Single-residue variants of an antibody Fv against human asialoglycoprotein receptor 2

The binder covers a surface on the C-type lectin domain of human asialoglycoprotein receptor 2 that consists largely of loops, together with one face of a helix and a few strand residues. The structures and binding effects described here are all computed, and however plausible they appear, none has been measured.

Target sequence: CCPVNWVEHQGSCYWFSHSGKAWAEAEKYCQLENAHLVVINSWEEQKFIVQHTNPFNTWIGLTDSDGSWKWVDGTDYRHNYKNWAVTQPDNWHGHELGGSEDCVEVQPDGRWNDDFCLQVYRWVCEK

Starting Fv: VH: QITLKESGPTLVKPTQTLTLTCTFSGFDPSTNNLLASWIRQPPGKALEWLASILNPKYNAYNPSLKSRLTVTKDTSKNQVVLTMTNMDPVDTATYYCARIQLSALLYWGQGTLVTVSS VL: DIQMTQSPSSLSTSVGDRVTITCRASQDINEFLAWYQQKPGKAPKLLIYDATTLRSGVASRFSGSGSGTDFTFTISSLQPEDVATYFCQQSLSTPWTFGQGTKLEIK

Binder residues are marked HC (heavy chain) or LC (light chain), and unmarked residues belong to the target. Numbering runs sequentially along each chain and follows no antibody scheme. At the start, CDR-H1 and CDR-H3 meet Asn54 to Asn57 and Gln107 to Asp109, CDR-H2 lies against Val86 and Thr87, and the light chain engages Trp43, Lys47 and Arg111. Each step makes one edit to the incumbent, the best design so far, and is compared with it.

Step 1. When LC Thr94 to Asn is introduced into CDR-L3, predicted binding is weakened. The threonine only grazes Val86, whereas the asparagine rests against it and hydrogen-bonds to the Thr87 backbone. Although the heavy chain also gains contacts with Asn57 and Asn113, CDR-H2 loses packing on Val86 and Thr87, and LC Glu31 loses its salt bridge to Lys47. These losses may outweigh the gains, and the starting design remains the incumbent.

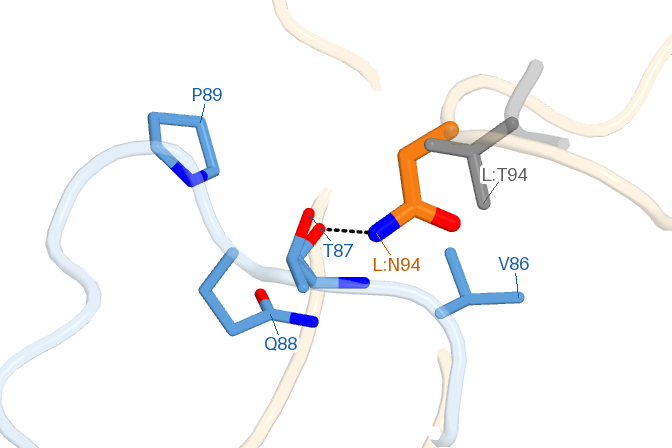
LC Thr94 to Asn, with the old side chain in gray, the new one in orange, and target residues Val86, Thr87, Gln88 and Pro89 in blue. Dashes in these pictures mark polar contacts in a single prediction; some don't hold up in repeat predictions, and the text doesn't count them.

Step 2. For LC Phe32 to Tyr, in CDR-L1, the computed effect on binding is slightly favorable. The ring still lies against Trp43 and Arg111, and the tyrosine adds a hydrogen bond to Asn83. Its hydroxyl thus appears to find a polar partner at no cost to aromatic packing, although a new salt bridge between HC Lys57 and Asp114 may also contribute. The edit is carried forward.

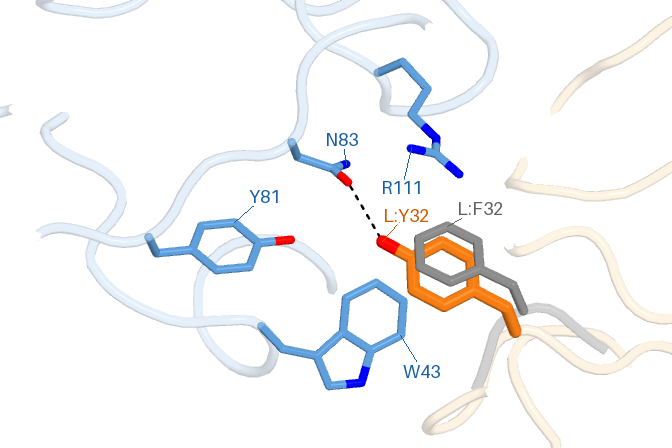
LC Phe32 to Tyr, with target residues Trp43, Tyr81, Asn83 and Arg111.

Step 3. HC Ser103 to Arg is evaluated in CDR-H3, and the result is predicted to be a far looser binder than the incumbent. The serine hydrogen-bonds to the Asp109 backbone through both its main chain and its hydroxyl. The variant cannot be placed reliably on the target, so its contacts are unknown, but arginine is probably too long for so close an approach. Serine is retained.

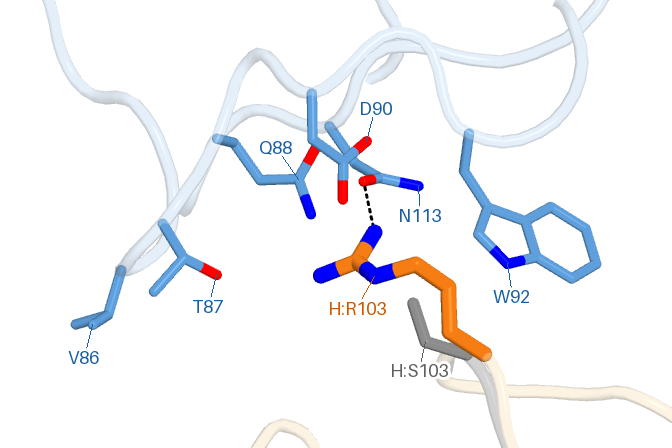
HC Ser103 to Arg, with the previous binder superimposed on the new pose and target residues including Val86, Asp90, Trp92 and Asn113.

Step 4. With HC Asn32 to Leu, in CDR-H1, the modelled complex seems much more loosely bound. The asparagine sits against Pro55, while the leucine variant has no dependable binding geometry. A wholly nonpolar side chain may be ill suited to the backbone of this target loop, though the original contact does not explain so large an effect. The edit is dropped.

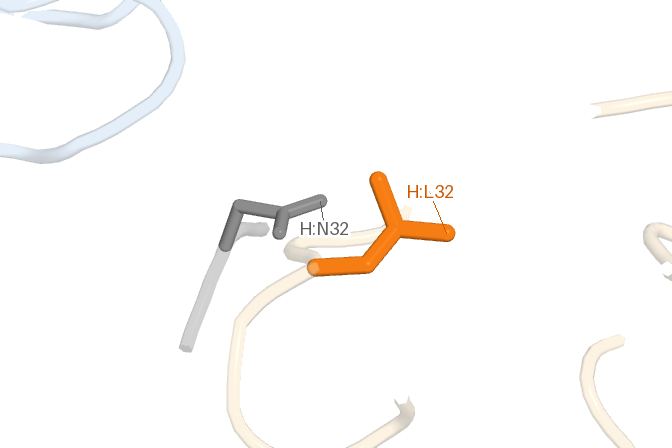
HC Asn32 to Leu, with the previous binder superimposed on the new pose and no target residue near enough to draw.

Step 5. With HC Asn33 to Ser, also in CDR-H1, predicted binding goes up. Serine preserves both the main-chain and side-chain hydrogen bonds to Asn57 and adds packing against Pro108. The shorter side chain probably allows a closer fit, which seems to outweigh the loss of the salt bridge from HC Lys57 to Asp114. This variant becomes the incumbent.

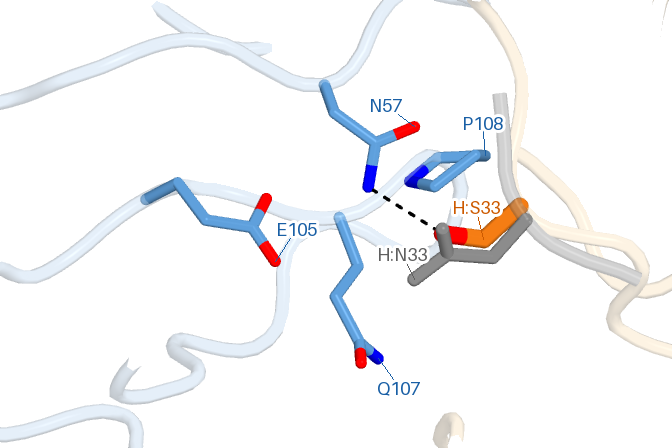
HC Asn33 to Ser, with target residues Asn57, Glu105, Gln107 and Pro108.

Step 6. The HC Thr31 to Val variant roughly keeps its predicted affinity. These similarly shaped side chains both contact Phe56 from CDR-H1, suggesting that shape matters more here than the hydroxyl. A main-chain hydrogen bond to Asn57 disappears, and CDR-H2 exchanges contacts at Val86 and Thr87 for others at Ala85, Asn113 and Asp114. The incumbent stands.

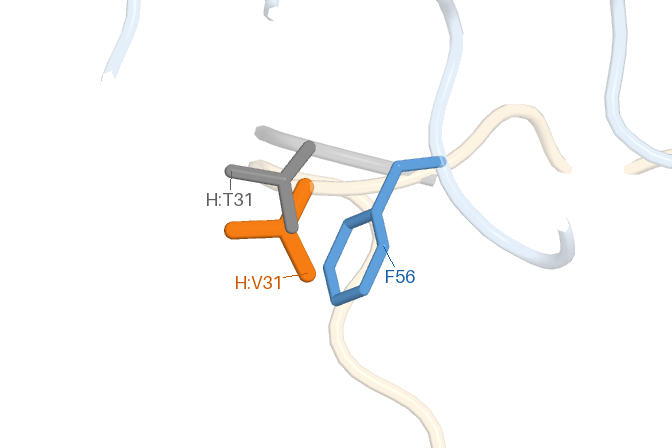
HC Thr31 to Val, with target residue Phe56.

Step 7. When LC Asn30 to Trp is introduced into CDR-L1, modelled binding is weakened. Neither residue makes a lasting contact with the target, so the large indole adds bulk without finding a partner there. The heavy chain gains contacts with Asn54, Val86 and Asp114, which leaves the decline unexplained. Asparagine stays.

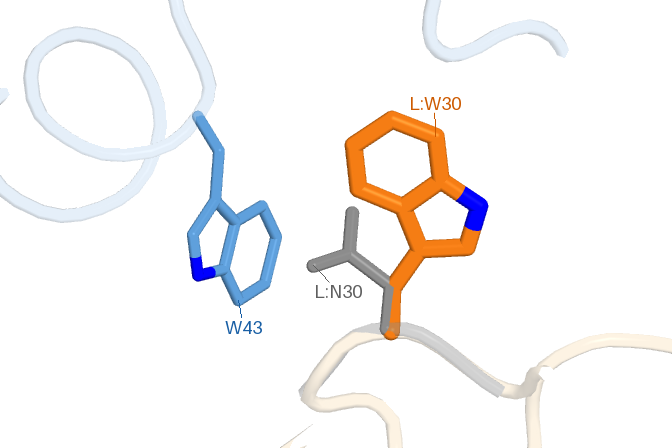
LC Asn30 to Trp, with target residue Trp43.

Step 8. The predicted effect of LC Glu31 to Asp, in CDR-L1, is unfavorable. Both acids touch Trp43, hydrogen-bond to it and form a salt bridge with Lys47. Aspartate is one methylene shorter and may reach these helix residues with poorer geometry. Heavy-chain contacts also shift, with several gained and the hydrogen bond from HC Asn55 to Thr87 lost, so the cause is uncertain. Glutamate is retained.

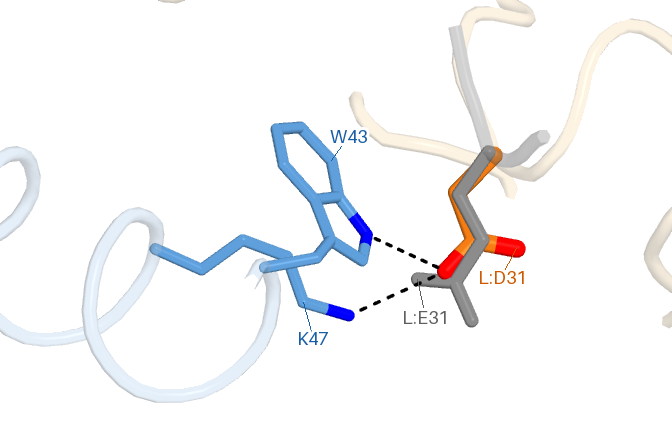
LC Glu31 to Asp, with target residues Trp43 and Lys47.

Step 9. HC Asn32 to Thr is evaluated in CDR-H1, and the result is predicted to be a tighter binder than the incumbent. Threonine keeps the packing against Pro55 and adds a hydrogen bond to its backbone, one that asparagine does not make and a leucine side chain cannot. A compact, well-placed donor therefore seems to suit this site. Elsewhere, HC Tyr58 gains contact with Gln88 and HC Asn55 loses its hydrogen bond to Thr87. The edit is carried forward.

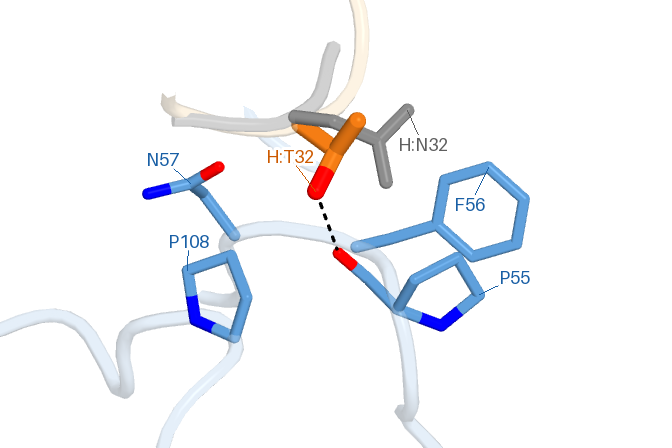
HC Asn32 to Thr, with target residues Pro55, Phe56, Asn57 and Pro108.

Step 10. With LC Leu92 to Glu, in CDR-L3, the modelled complex seems about as tightly bound. The main-chain hydrogen bond to Arg111 persists, and the carboxylate adds a salt bridge to the same residue. The cost of stripping water from the charges may cancel that benefit. CDR-H2 contacts also rearrange, and packing is lost between HC Gln101 and Pro55 and between LC Asp50 and Lys47. Leucine stays.

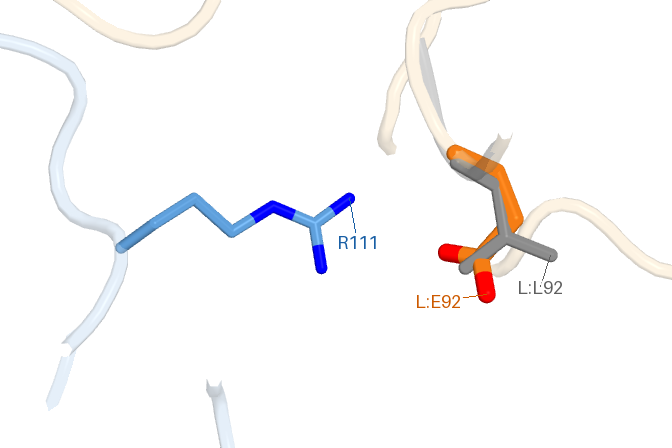
LC Leu92 to Glu, with target residue Arg111.

Step 11. With HC Tyr58 to Asn, in CDR-H2, predicted binding stays essentially level. The tyrosine spans Val86, Thr87 and Gln88, whereas asparagine touches only Thr87 but hydrogen-bonds to it. HC Asn55 also bonds to Thr87, and HC Lys57 reaches His93. These contacts apparently compensate for the lost ring, and the incumbent is unchanged.

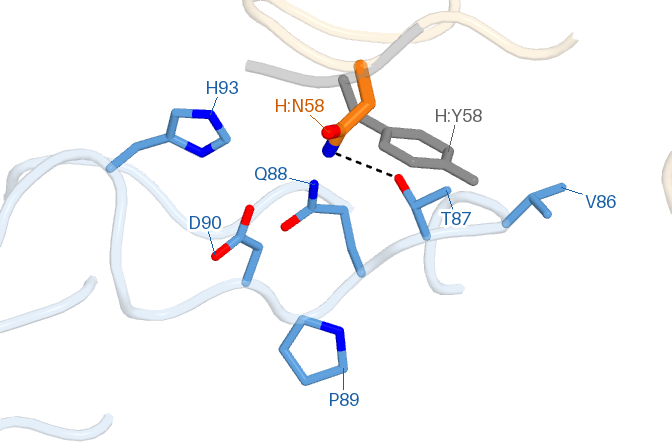
HC Tyr58 to Asn, with target residues Val86 to Asp90 and His93.

Step 12. The HC Leu102 to Phe variant keeps about the same computed affinity. Both CDR-H3 residues lie against Asn54 and share a backbone hydrogen bond with Pro108, and the ring extends to Val50 and Gln51 on the helix. CDR-H2 contacts shift, and neighboring HC Gln101 loses its packing on Pro55 and Pro108, so the larger side chain may simply trade one contact surface for another. The edit is not adopted.

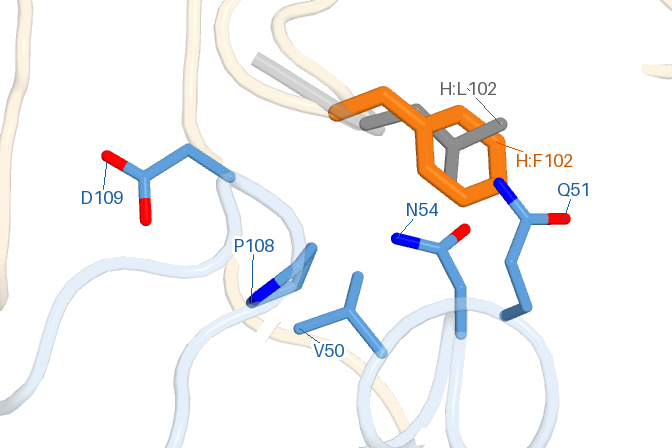
HC Leu102 to Phe, with target residues Val50, Gln51, Asn54, Pro108 and Asp109.

Step 13. When HC Leu35 to Tyr is introduced into CDR-H1, predicted binding is greatly weakened. The leucine fits against Gln107, Pro108 and Asp109, the segment that CDR-H3 also holds. No trustworthy arrangement emerges for the variant complex, plausibly because a rigid phenol ring cannot fit this central site. Leucine is retained.

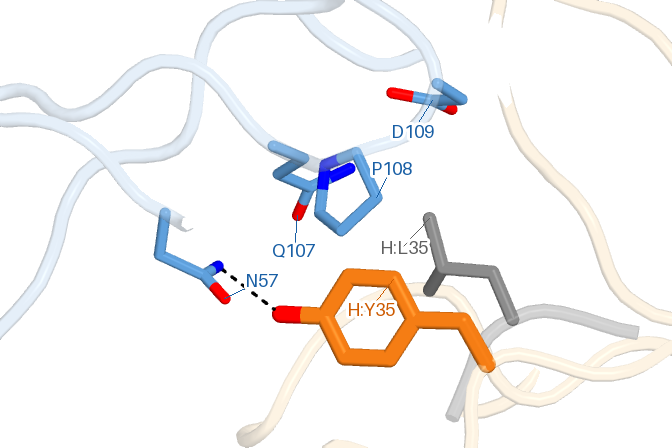
HC Leu35 to Tyr, with target residues Asn57, Gln107, Pro108 and Asp109.

Step 14. For HC Leu54 to Glu, in CDR-H2, the computed effect on binding is unfavorable. The main-chain hydrogen bond to Gln107 survives, but packing against Val86 is lost, probably because a carboxylate is a poor partner for that nonpolar side chain. Nearby binder residues gain contacts, while HC Tyr58 parts from Gln88 and LC Tyr32 from Arg111. The edit is dropped.

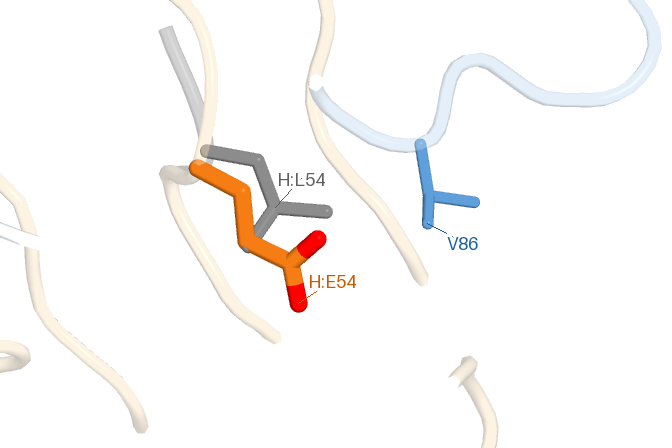
HC Leu54 to Glu, with target residue Val86.

The best design of the series combines LC Phe32 to Tyr, HC Asn33 to Ser and HC Asn32 to Thr. Its interface is modelled with confidence, and its predicted binding is far better than that of the starting Fv.

Final Fv: VH: QITLKESGPTLVKPTQTLTLTCTFSGFDPSTTSLLASWIRQPPGKALEWLASILNPKYNAYNPSLKSRLTVTKDTSKNQVVLTMTNMDPVDTATYYCARIQLSALLYWGQGTLVTVSS VL: DIQMTQSPSSLSTSVGDRVTITCRASQDINEYLAWYQQKPGKAPKLLIYDATTLRSGVASRFSGSGSGTDFTFTISSLQPEDVATYFCQQSLSTPWTFGQGTKLEIK

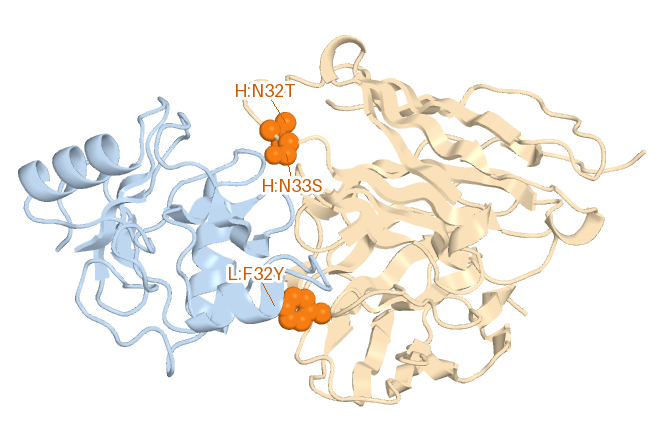
The final complex, with the target in pale blue, the binder in pale orange and side chains that differ from the start as orange spheres.

The predictions favor compact side chains where the heavy chain meets Pro55 to Asn57 and Gln107 to Asp109: small hydroxyl-bearing residues at HC Thr32, HC Ser33 and HC Ser103, and an aliphatic one at HC Leu35. Around this center, they favor nonpolar HC Leu54 against Val86, the longer acid LC Glu31 at Trp43 and Lys47, and, slightly, the hydrogen-bonding aromatic LC Tyr32 beside Trp43, Asn83 and Arg111. HC Thr31, HC Tyr58, HC Leu102 and LC Leu92 each tolerate the one alternative tried, without benefit. The predictions argue most strongly against arginine in place of HC Ser103, tyrosine in place of HC Leu35 and leucine at HC position 32. They also disfavor an acid facing Val86 from HC position 54, tryptophan at LC position 30 and asparagine at LC position 94. Overall, they tend to favor edits that keep a residue's existing contacts and add a close one with little extra bulk.